# Nanobody replacements at the surface of RelB

The binder, a nanobody, covers a largely helical surface of the bacterial addiction module antitoxin RelB, where hydrophobic side chains lie among charged ones. All structures and outcomes here are computed, and none is measured.

Target sequence: MLESRVQEGKKGMTYGVEYLTVVQREDIPRLDTAIFMNAKKAIETKLQTAPAVFGKPLRQSLKGHRSLRVEDYRIVYRVESDIVVIIAMRHRRDVYHIAEMRV

Starting nanobody: EVQLVESGGGLVQAGGSLRLSCAASGSTLSLYLTRWYRQAPGKQRELVASIAKGGYTYYVDSVKGRFTISRDNAENTLYLQMNSLKPEDTAVYYCWDFDDSPGFKDYWGQGTQVTVSS

Predicted starting complex, target first:
């Protein structure tokens, strides 16, 4: 199965950001506005600067991925070279199951 | 500076239709995420519909099948087609646009009143 990525606004930071197409299709349109704004800020200030420092490393089926907390939501991502790839942006209750279906 | 101006609101009987427009000036509407919200008297503002990068849409359950969000890039305008209107749809409707440029800002329109009479 092909998973396409949508690259967003490189800003001259250390890391670029790419989203799986399914994140753009399924996750972002439904996010609460406050959570969405906070998630974008967290990606800019934490993941684009030091993605291996922030976030919690994940295990088992999501080994090689990390999870960043934004209130009750989680951003699951992985780092590929100088790109942070966003896998899921969902409520903590659902995010890990959803991410497993996408990796 | 981005300015968002909603239009197309008004008084309509239940079962009727309205088409809301949101015109952006000063910059183009974001290709990333634009939305319609509404706020009824005494209630919190709620999301109605979103259109994201790639054209992916989302609707809250109460409007799904009745409302359609769309955008016209050539006219730099966001639309909400509202069919089968109900008194419960009475609210001030706001458009919202997310600026994906560094610093990340969002913009709200001033709102347009929709009143649905029974």
């Amino acid at each position: 199965m092909l998973e396409s990525r949508v690259q967003e606004g490189k800003k001259g930071m250390t890391y670029g950001v790419e989203y799986l197409t399914v994140v753009q299709r399924e996750d972002i349109p439904r996010l609460d506005t406050a959570i969405f704004m906070n998630a974008k800020k967290a990606i800019e200030t934490k993941l684009q600067t030091a993605p291996a420092v922030f976030g919690k490393p994940l295990r088992q089926s999501l080994k090689g991925h990390r999870s960043l907390r934004v209130e009750d939501y989680r951003i699951v991502y992985r780092v590929e070279s100088d790109i942070v790839v966003i896998i899921a942006m969902r409520h903590r209750r659902d995010v890990y199951h959803i991410a497993e279906m996408r990796v | 500076e981005v300015q968002l101006v909603e239009s197309g609101g008004g008084l309509v009987q239940a079962g009727g239709s309205l088409r809301l427009s949101c015109a952006a000036s000063g910059s183009t509407l974001s290709l990333y995420l634009t939305r319609w919200y509404r706020q009824a008297p005494g209630k919190q503002r709620e999301l109605v519909a979103s259109i994201a990068k790639g054209g992916y849409t989302y609707y809250v359950d109460s409007v799904k099948g009745r409302f359609t969000i769309s955008r016209d890039n050539a006219e730099n305008t966001l639309y909400l087609q509202m069919n089968s209107l109900k008194p419960e749809d009475t609210a001030v409707y706001y458009c919202w646009d997310f600026d994906d440029s560094p610093g990340f800002k969002d913009y709200w329109g001033q709102g347009t009143q929709v009143t649905v009479s029974s």

Numbering is sequential along each chain. Each step modifies the parent sequence, meaning the best design so far.

## 1. R35K

As a variant of the starting sequence, R35K is a stronger predicted binder and is carried forward. In CDR1, arginine hydrogen-bonds to target Thr33 and the backbone of Ile28, Pro29 and Leu31. Lysine keeps the Pro29 and Leu31 bonds and rests against Thr33, while binder Tyr37 gains a bond to target Asp32. The smaller charged group may fit these backbone carbonyls better.

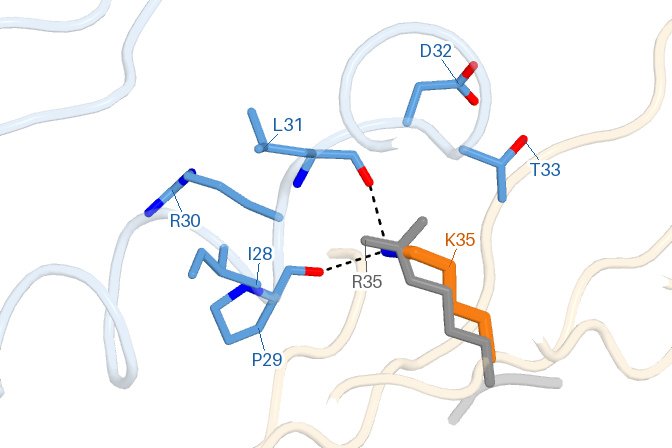
R35K beside target Ile28 to Thr33, with the old side chain gray, the new one orange and target residues blue. Each close-up shows one of several predicted models, with close polar atoms joined by dashes; the text counts only contacts that most of the models share.

## 2. L33Y/Y58E/F104W

Against the target, L33Y/Y58E/F104W is predicted to perform far worse than the parent sequence. It has no reliable placement. In the parent, binder Leu33 meets target Ile28 and Phe36, binder Tyr58 covers Pro29 and Arg30, and binder Phe104 lies along a helix. Crowding or loss of the Tyr58 ring could be responsible.

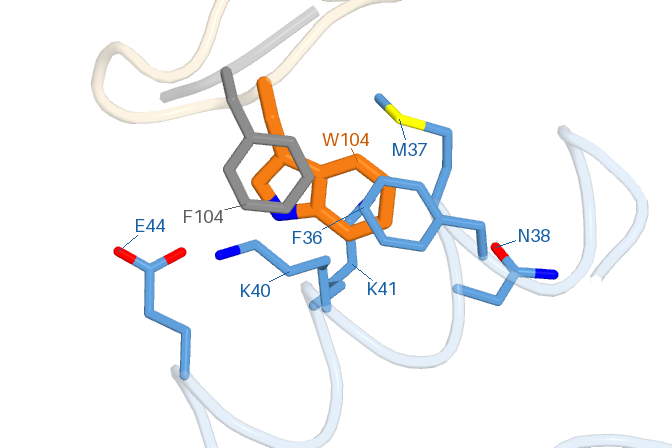
F104W near target Met37, Lys40, Lys41 and Glu44, with the variant overlaid on the earlier pose.

## 3. Y56W/F104P

With Y56W/F104P, modelled binding drops. In CDR2, Trp56 adds target Thr21 to the existing Gln24 and Arg25 contacts. In CDR3, Pro104 keeps target Lys40 and Lys41 but loses Met37 and Glu44. Proline may also constrain the loop, although neither replacement is isolated.

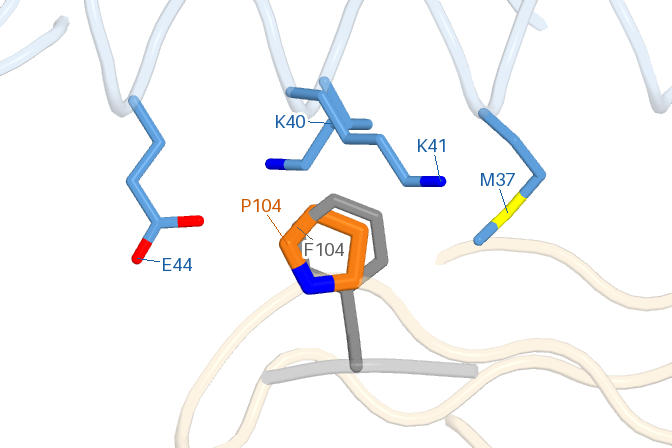
F104P beside target Met37, Lys40, Lys41 and Glu44.

## 4. Y56Q/F98T/D106E

For Y56Q/F98T/D106E versus the parent sequence, the prediction is far worse. The binding geometry is unresolved. The binder loses the rings that cover target Gln24 and Arg25 (Tyr56) and target Phe36 and Met37 (Phe98), which plausibly costs hydrophobic burial.

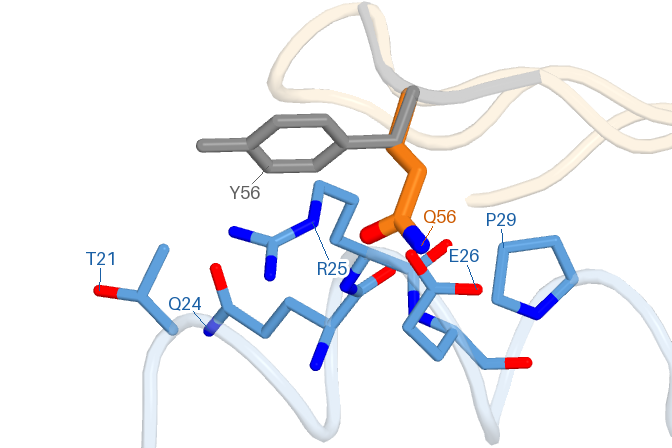
Y56Q near target Gln24 and Arg25, with the variant overlaid on the earlier pose.

## 5. S50R/Y56H/Y58K

As a variant of the parent sequence, S50R/Y56H/Y58K is a far weaker predicted binder. No dependable complex emerges. Binder Ser50 originally bonds to the backbone of target Pro29, where arginine may be too large. The added positive charges in CDR2 could also repel target Arg25 and Arg30.

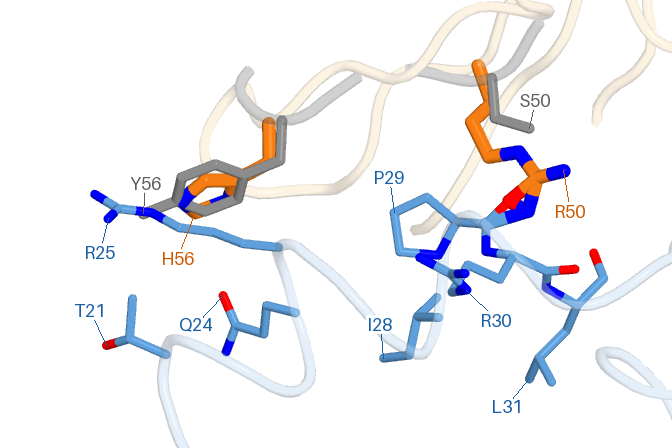
Y56H and S50R near target Gln24, Arg25, Pro29 and Arg30.

## 6. A52P

The A52P variant is expected to perform far worse than the parent sequence. Ala52 in CDR2 only grazes target Gln24 and Pro29, yet the variant cannot be placed reliably. The contacts do not explain this; proline may distort the binder backbone.

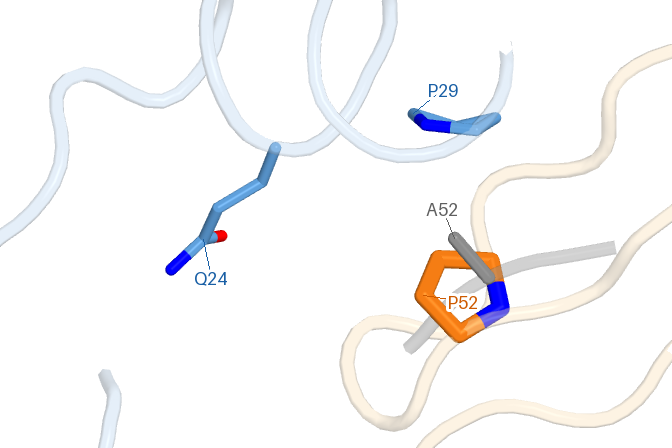
A52P beside target Gln24 and Pro29.

## 7. W96Q/D106F

With W96Q/D106F, predicted binding falls. In CDR3, Trp96 spans target Thr33, Phe36 and Met37, whereas glutamine keeps only Thr33, adding a hydrogen bond. Binder Phe106 extends the target Met37 contact to Thr33 and Ala34. That gain apparently cannot offset the lost tryptophan surface and the hydrogen bonds lost by binder Lys35 and Tyr37.

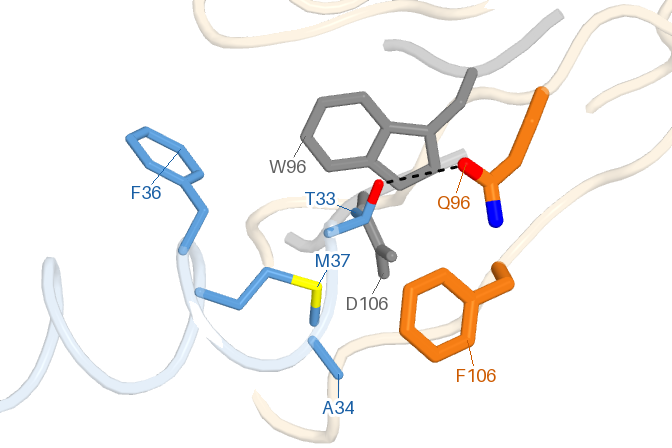
W96Q and D106F beside target Thr33, Ala34, Phe36 and Met37.

## 8. K35S/S50Y/K105Y

Relative to the parent sequence, K35S/S50Y/K105Y is computed to be far worse. Its position on the target is uncertain. Binder Ser35 is probably too short to reach the backbone of target Pro29 and Leu31, and binder Tyr50 may crowd Pro29. The original Lys105 only brushes target Met37.

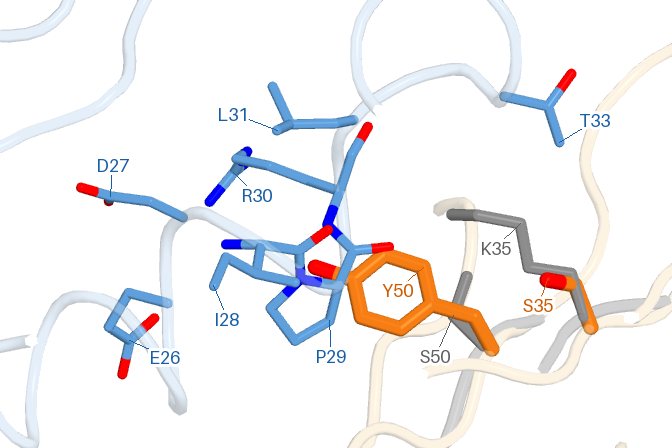
K35S and S50Y near target Pro29, Leu31 and Thr33, with the variant overlaid on the earlier pose.

## 9. L31R/K35R/D106E

L31R/K35R/D106E is a far weaker predicted binder than the parent sequence. Binder position 31 makes no lasting contact either way, and position 106 stays against target Met37. With Arg35 restored, binder Tyr37 trades its bonds to target Asp32 and the Thr33 backbone for one to the Thr33 side chain. This echoes step 1, though the other replacements may contribute.

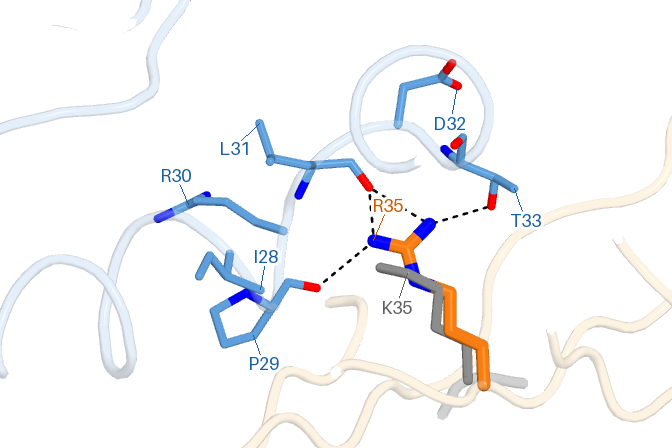
K35R beside target Ile28 to Thr33.

## 10. Y58W/D100W

Against the target, Y58W/D100W is modelled to perform far worse than the parent sequence. No trustworthy arrangement is found. Tryptophan cannot reproduce the salt bridge from binder Asp100 to target Lys40, and a larger ring at binder position 58 may fit poorly over target Pro29 and Arg30.

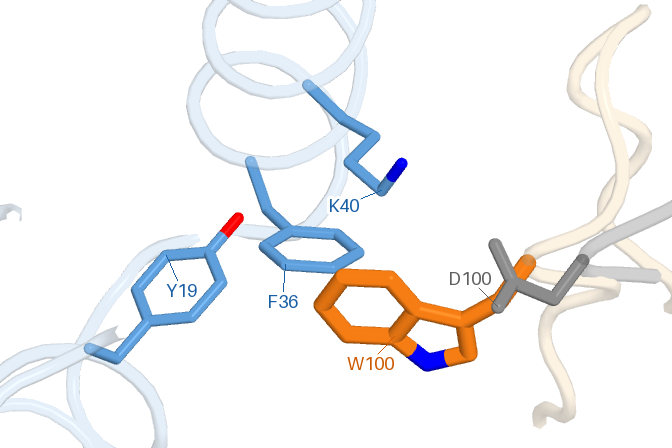
D100W near target Tyr19, Phe36 and Lys40.

## 11. W96H/F104R

With W96H/F104R, computed binding drops sharply. The complex is poorly defined. Histidine offers less surface than binder Trp96 to target Thr33, Phe36 and Met37, while binder Arg104 may be repelled by target Lys40 and Lys41.

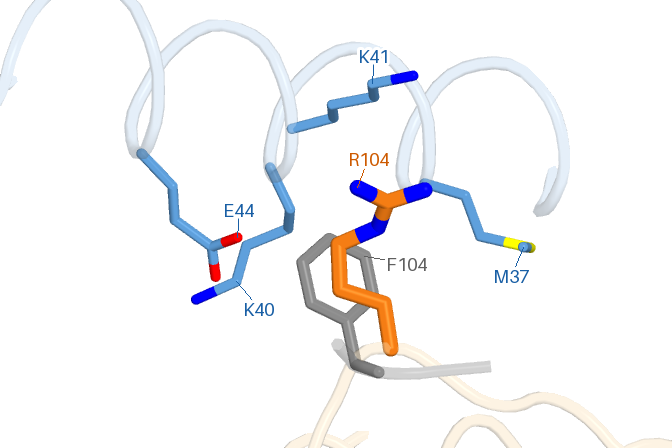
F104R beside target Met37, Lys40, Lys41 and Glu44.

## 12. K35M/F104E

For K35M/F104E versus the parent sequence, the prediction is far worse. No convincing binding mode appears. Methionine cannot donate the hydrogen bonds that binder Lys35 makes to the target backbone. Binder Glu104 might complement target Lys40 and Lys41, but it sacrifices hydrophobic surface and would sit near target Glu44.

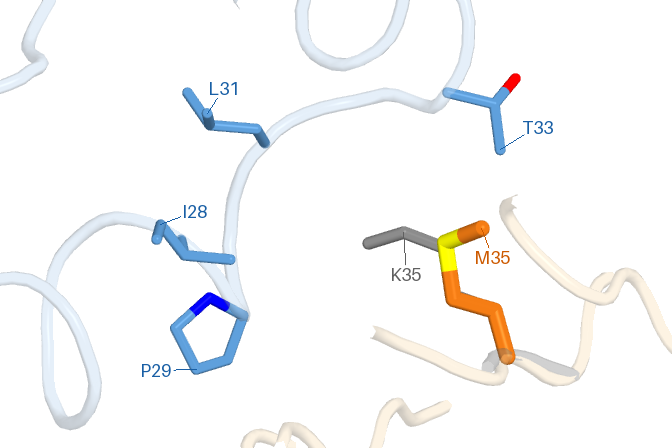
K35M near target Ile28, Pro29, Leu31 and Thr33, with the variant overlaid on the earlier pose.

## 13. S101G

S101G is predicted to be about as effective a binder as the parent sequence and is not kept. In CDR3, Ser101 has no persistent target contact, whereas glycine bonds through its backbone to target Lys40. Binder Asp100 and Phe104 lose their interactions with that lysine, so the changes may cancel.

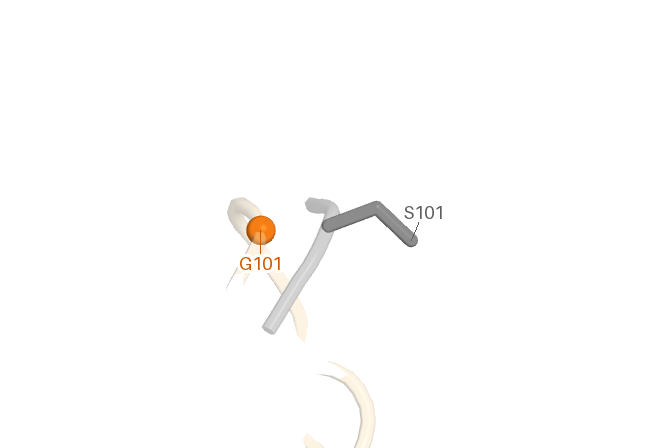
S101G, with no target residue close enough to be drawn.

## 14. Y56F/Y58S/D106N

The Y56F/Y58S/D106N variant is expected to perform far worse than the parent sequence. Its interface cannot be assigned reliably. Serine probably cannot cover target Pro29 and Arg30 as binder Tyr58 does, although the two milder replacements may also matter.

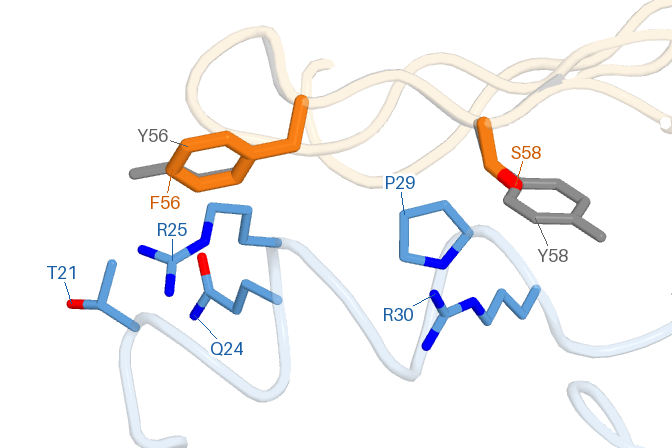
Y56F and Y58S near target Gln24, Arg25, Pro29 and Arg30.

## 15. A52I/F104L

With A52I/F104L, modelled binding rises, and both replacements enter the parent sequence. Binder Ile52 sits against target Gln24, Ile28 and Pro29, a patch alanine hardly reaches. Binder Leu104 gives up target Met37 and Glu44 but keeps Lys40 and Lys41, whose aliphatic stems may suit leucine. Either replacement could supply the gain.

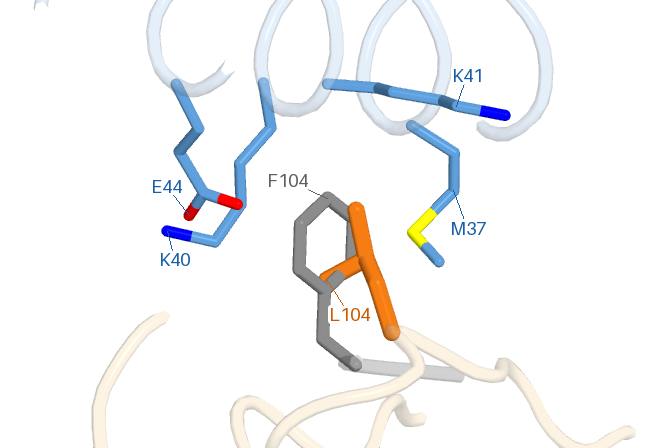
F104L beside target Met37, Lys40, Lys41 and Glu44.

## 16. L31T/T34M/I52A

Relative to the parent sequence, L31T/T34M/I52A is computed to be better and is carried forward. Binder positions 31 and 34, in CDR1, have no sustained target contact before or after, and Ala52 surrenders the isoleucine packing. Binder Tyr56 regains target Gln24, and binder Asp100 no longer lies near the like-charged target Glu44. Contacts at the replaced positions do not explain the gain, which may be indirect.

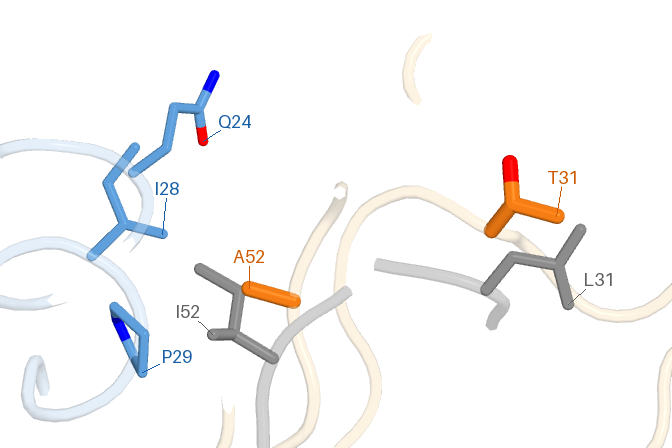
I52A and L31T with target Gln24, Ile28 and Pro29.

## 17. K35R/D106G

As a variant of the parent sequence, K35R/D106G is a far weaker predicted binder. Arg35 adds bonds to target Thr33 and the Ile28 backbone, but binder Tyr37 again loses its bonds to target Asp32 and the Thr33 backbone. Binder Gly106 scarcely reaches target Met37. The extra arginine bonds apparently do not compensate.

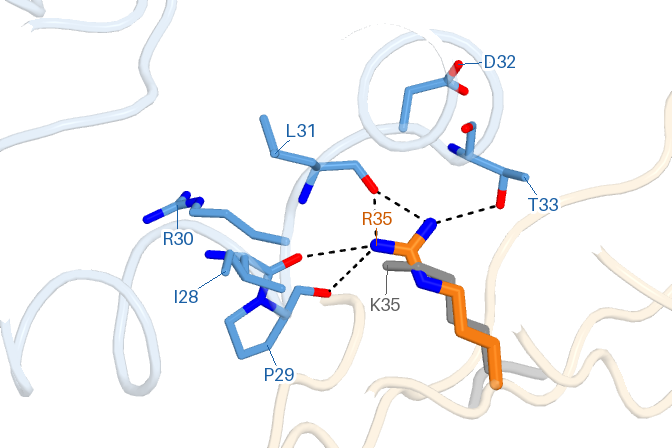
K35R beside target Ile28 to Thr33.

## 18. Y56F/F98D/D100G

Against the target, Y56F/F98D/D100G is predicted to perform far worse than the parent sequence. Binder Phe56 keeps target Gln24 and Arg25 and adds Thr21. The salt bridge to target Lys40 passes from binder position 100 to Asp98, which loses target Met37 but still touches Phe36. A carboxylate probably suits this hydrophobic patch less well than a ring.

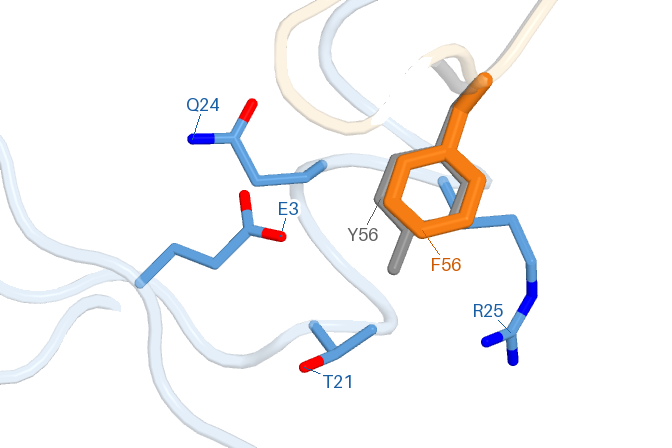
Y56F near target Thr21, Gln24 and Arg25, with the old binder overlaid on the new pose.

## 19. L33R/Y56L/Y58R

With L33R/Y56L/Y58R, predicted binding falls steeply. The variant has no well-defined placement. In the parent geometry, binder Arg33 would face hydrophobic target Ile28 and Phe36, and binder Arg58 would approach target Arg30. Both are plausible mismatches, and binder position 56 also loses its ring.

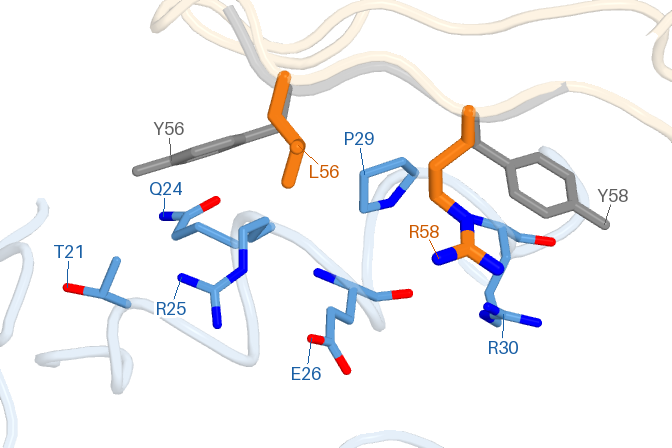
Y56L and Y58R near target Gln24, Arg25, Pro29 and Arg30, with the variant overlaid on the earlier pose.

## Best design and target preferences

The best design comes from step 16. It carries L31T/T34M/R35K/F104L and is predicted to bind far better than the starting nanobody.

Final sequence: EVQLVESGGGLVQAGGSLRLSCAASGSTLSTYLMKWYRQAPGKQRELVASIAKGGYTYYVDSVKGRFTISRDNAENTLYLQMNSLKPEDTAVYYCWDFDDSPGLKDYWGQGTQVTVSS

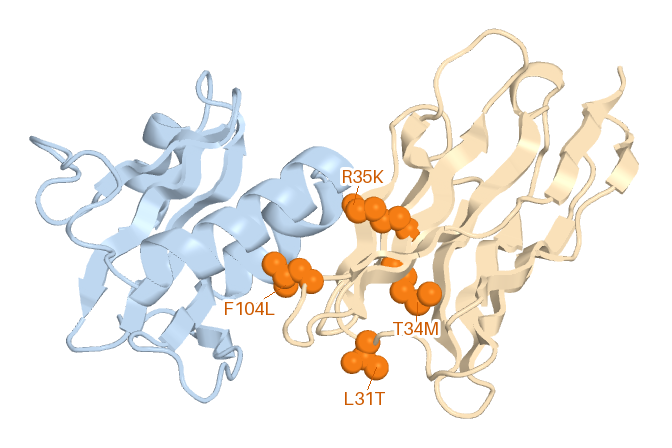
The final complex, with the target pale blue, the binder pale orange and side chains that differ from the start as orange spheres.

The predictions favor hydrophobic cover over target Ile28, Phe36 and Met37, supplied by binder Leu33, Trp96 and Phe98. Binder Tyr56 lays a ring against target Gln24 and Arg25, and Tyr58 does so against target Pro29 and Arg30. The target stretch from Pro29 to Thr33 takes hydrogen bonds from binder Lys35, Tyr37 and the small Ser50, with lysine preferred to arginine at position 35. Target Lys40 pairs with the acidic binder Asp100, while nonpolar binder Leu104 lies against target Lys40 and Lys41.

Most of these preferences are inferred from combined replacements, so individual contributions remain uncertain. The predictions disfavor proline at binder position 52. More tentatively, they argue against removing the central aromatic rings, enlarging binder position 50, placing charge on the hydrophobic patch, or bringing positive side chains near the target's arginines and lysines.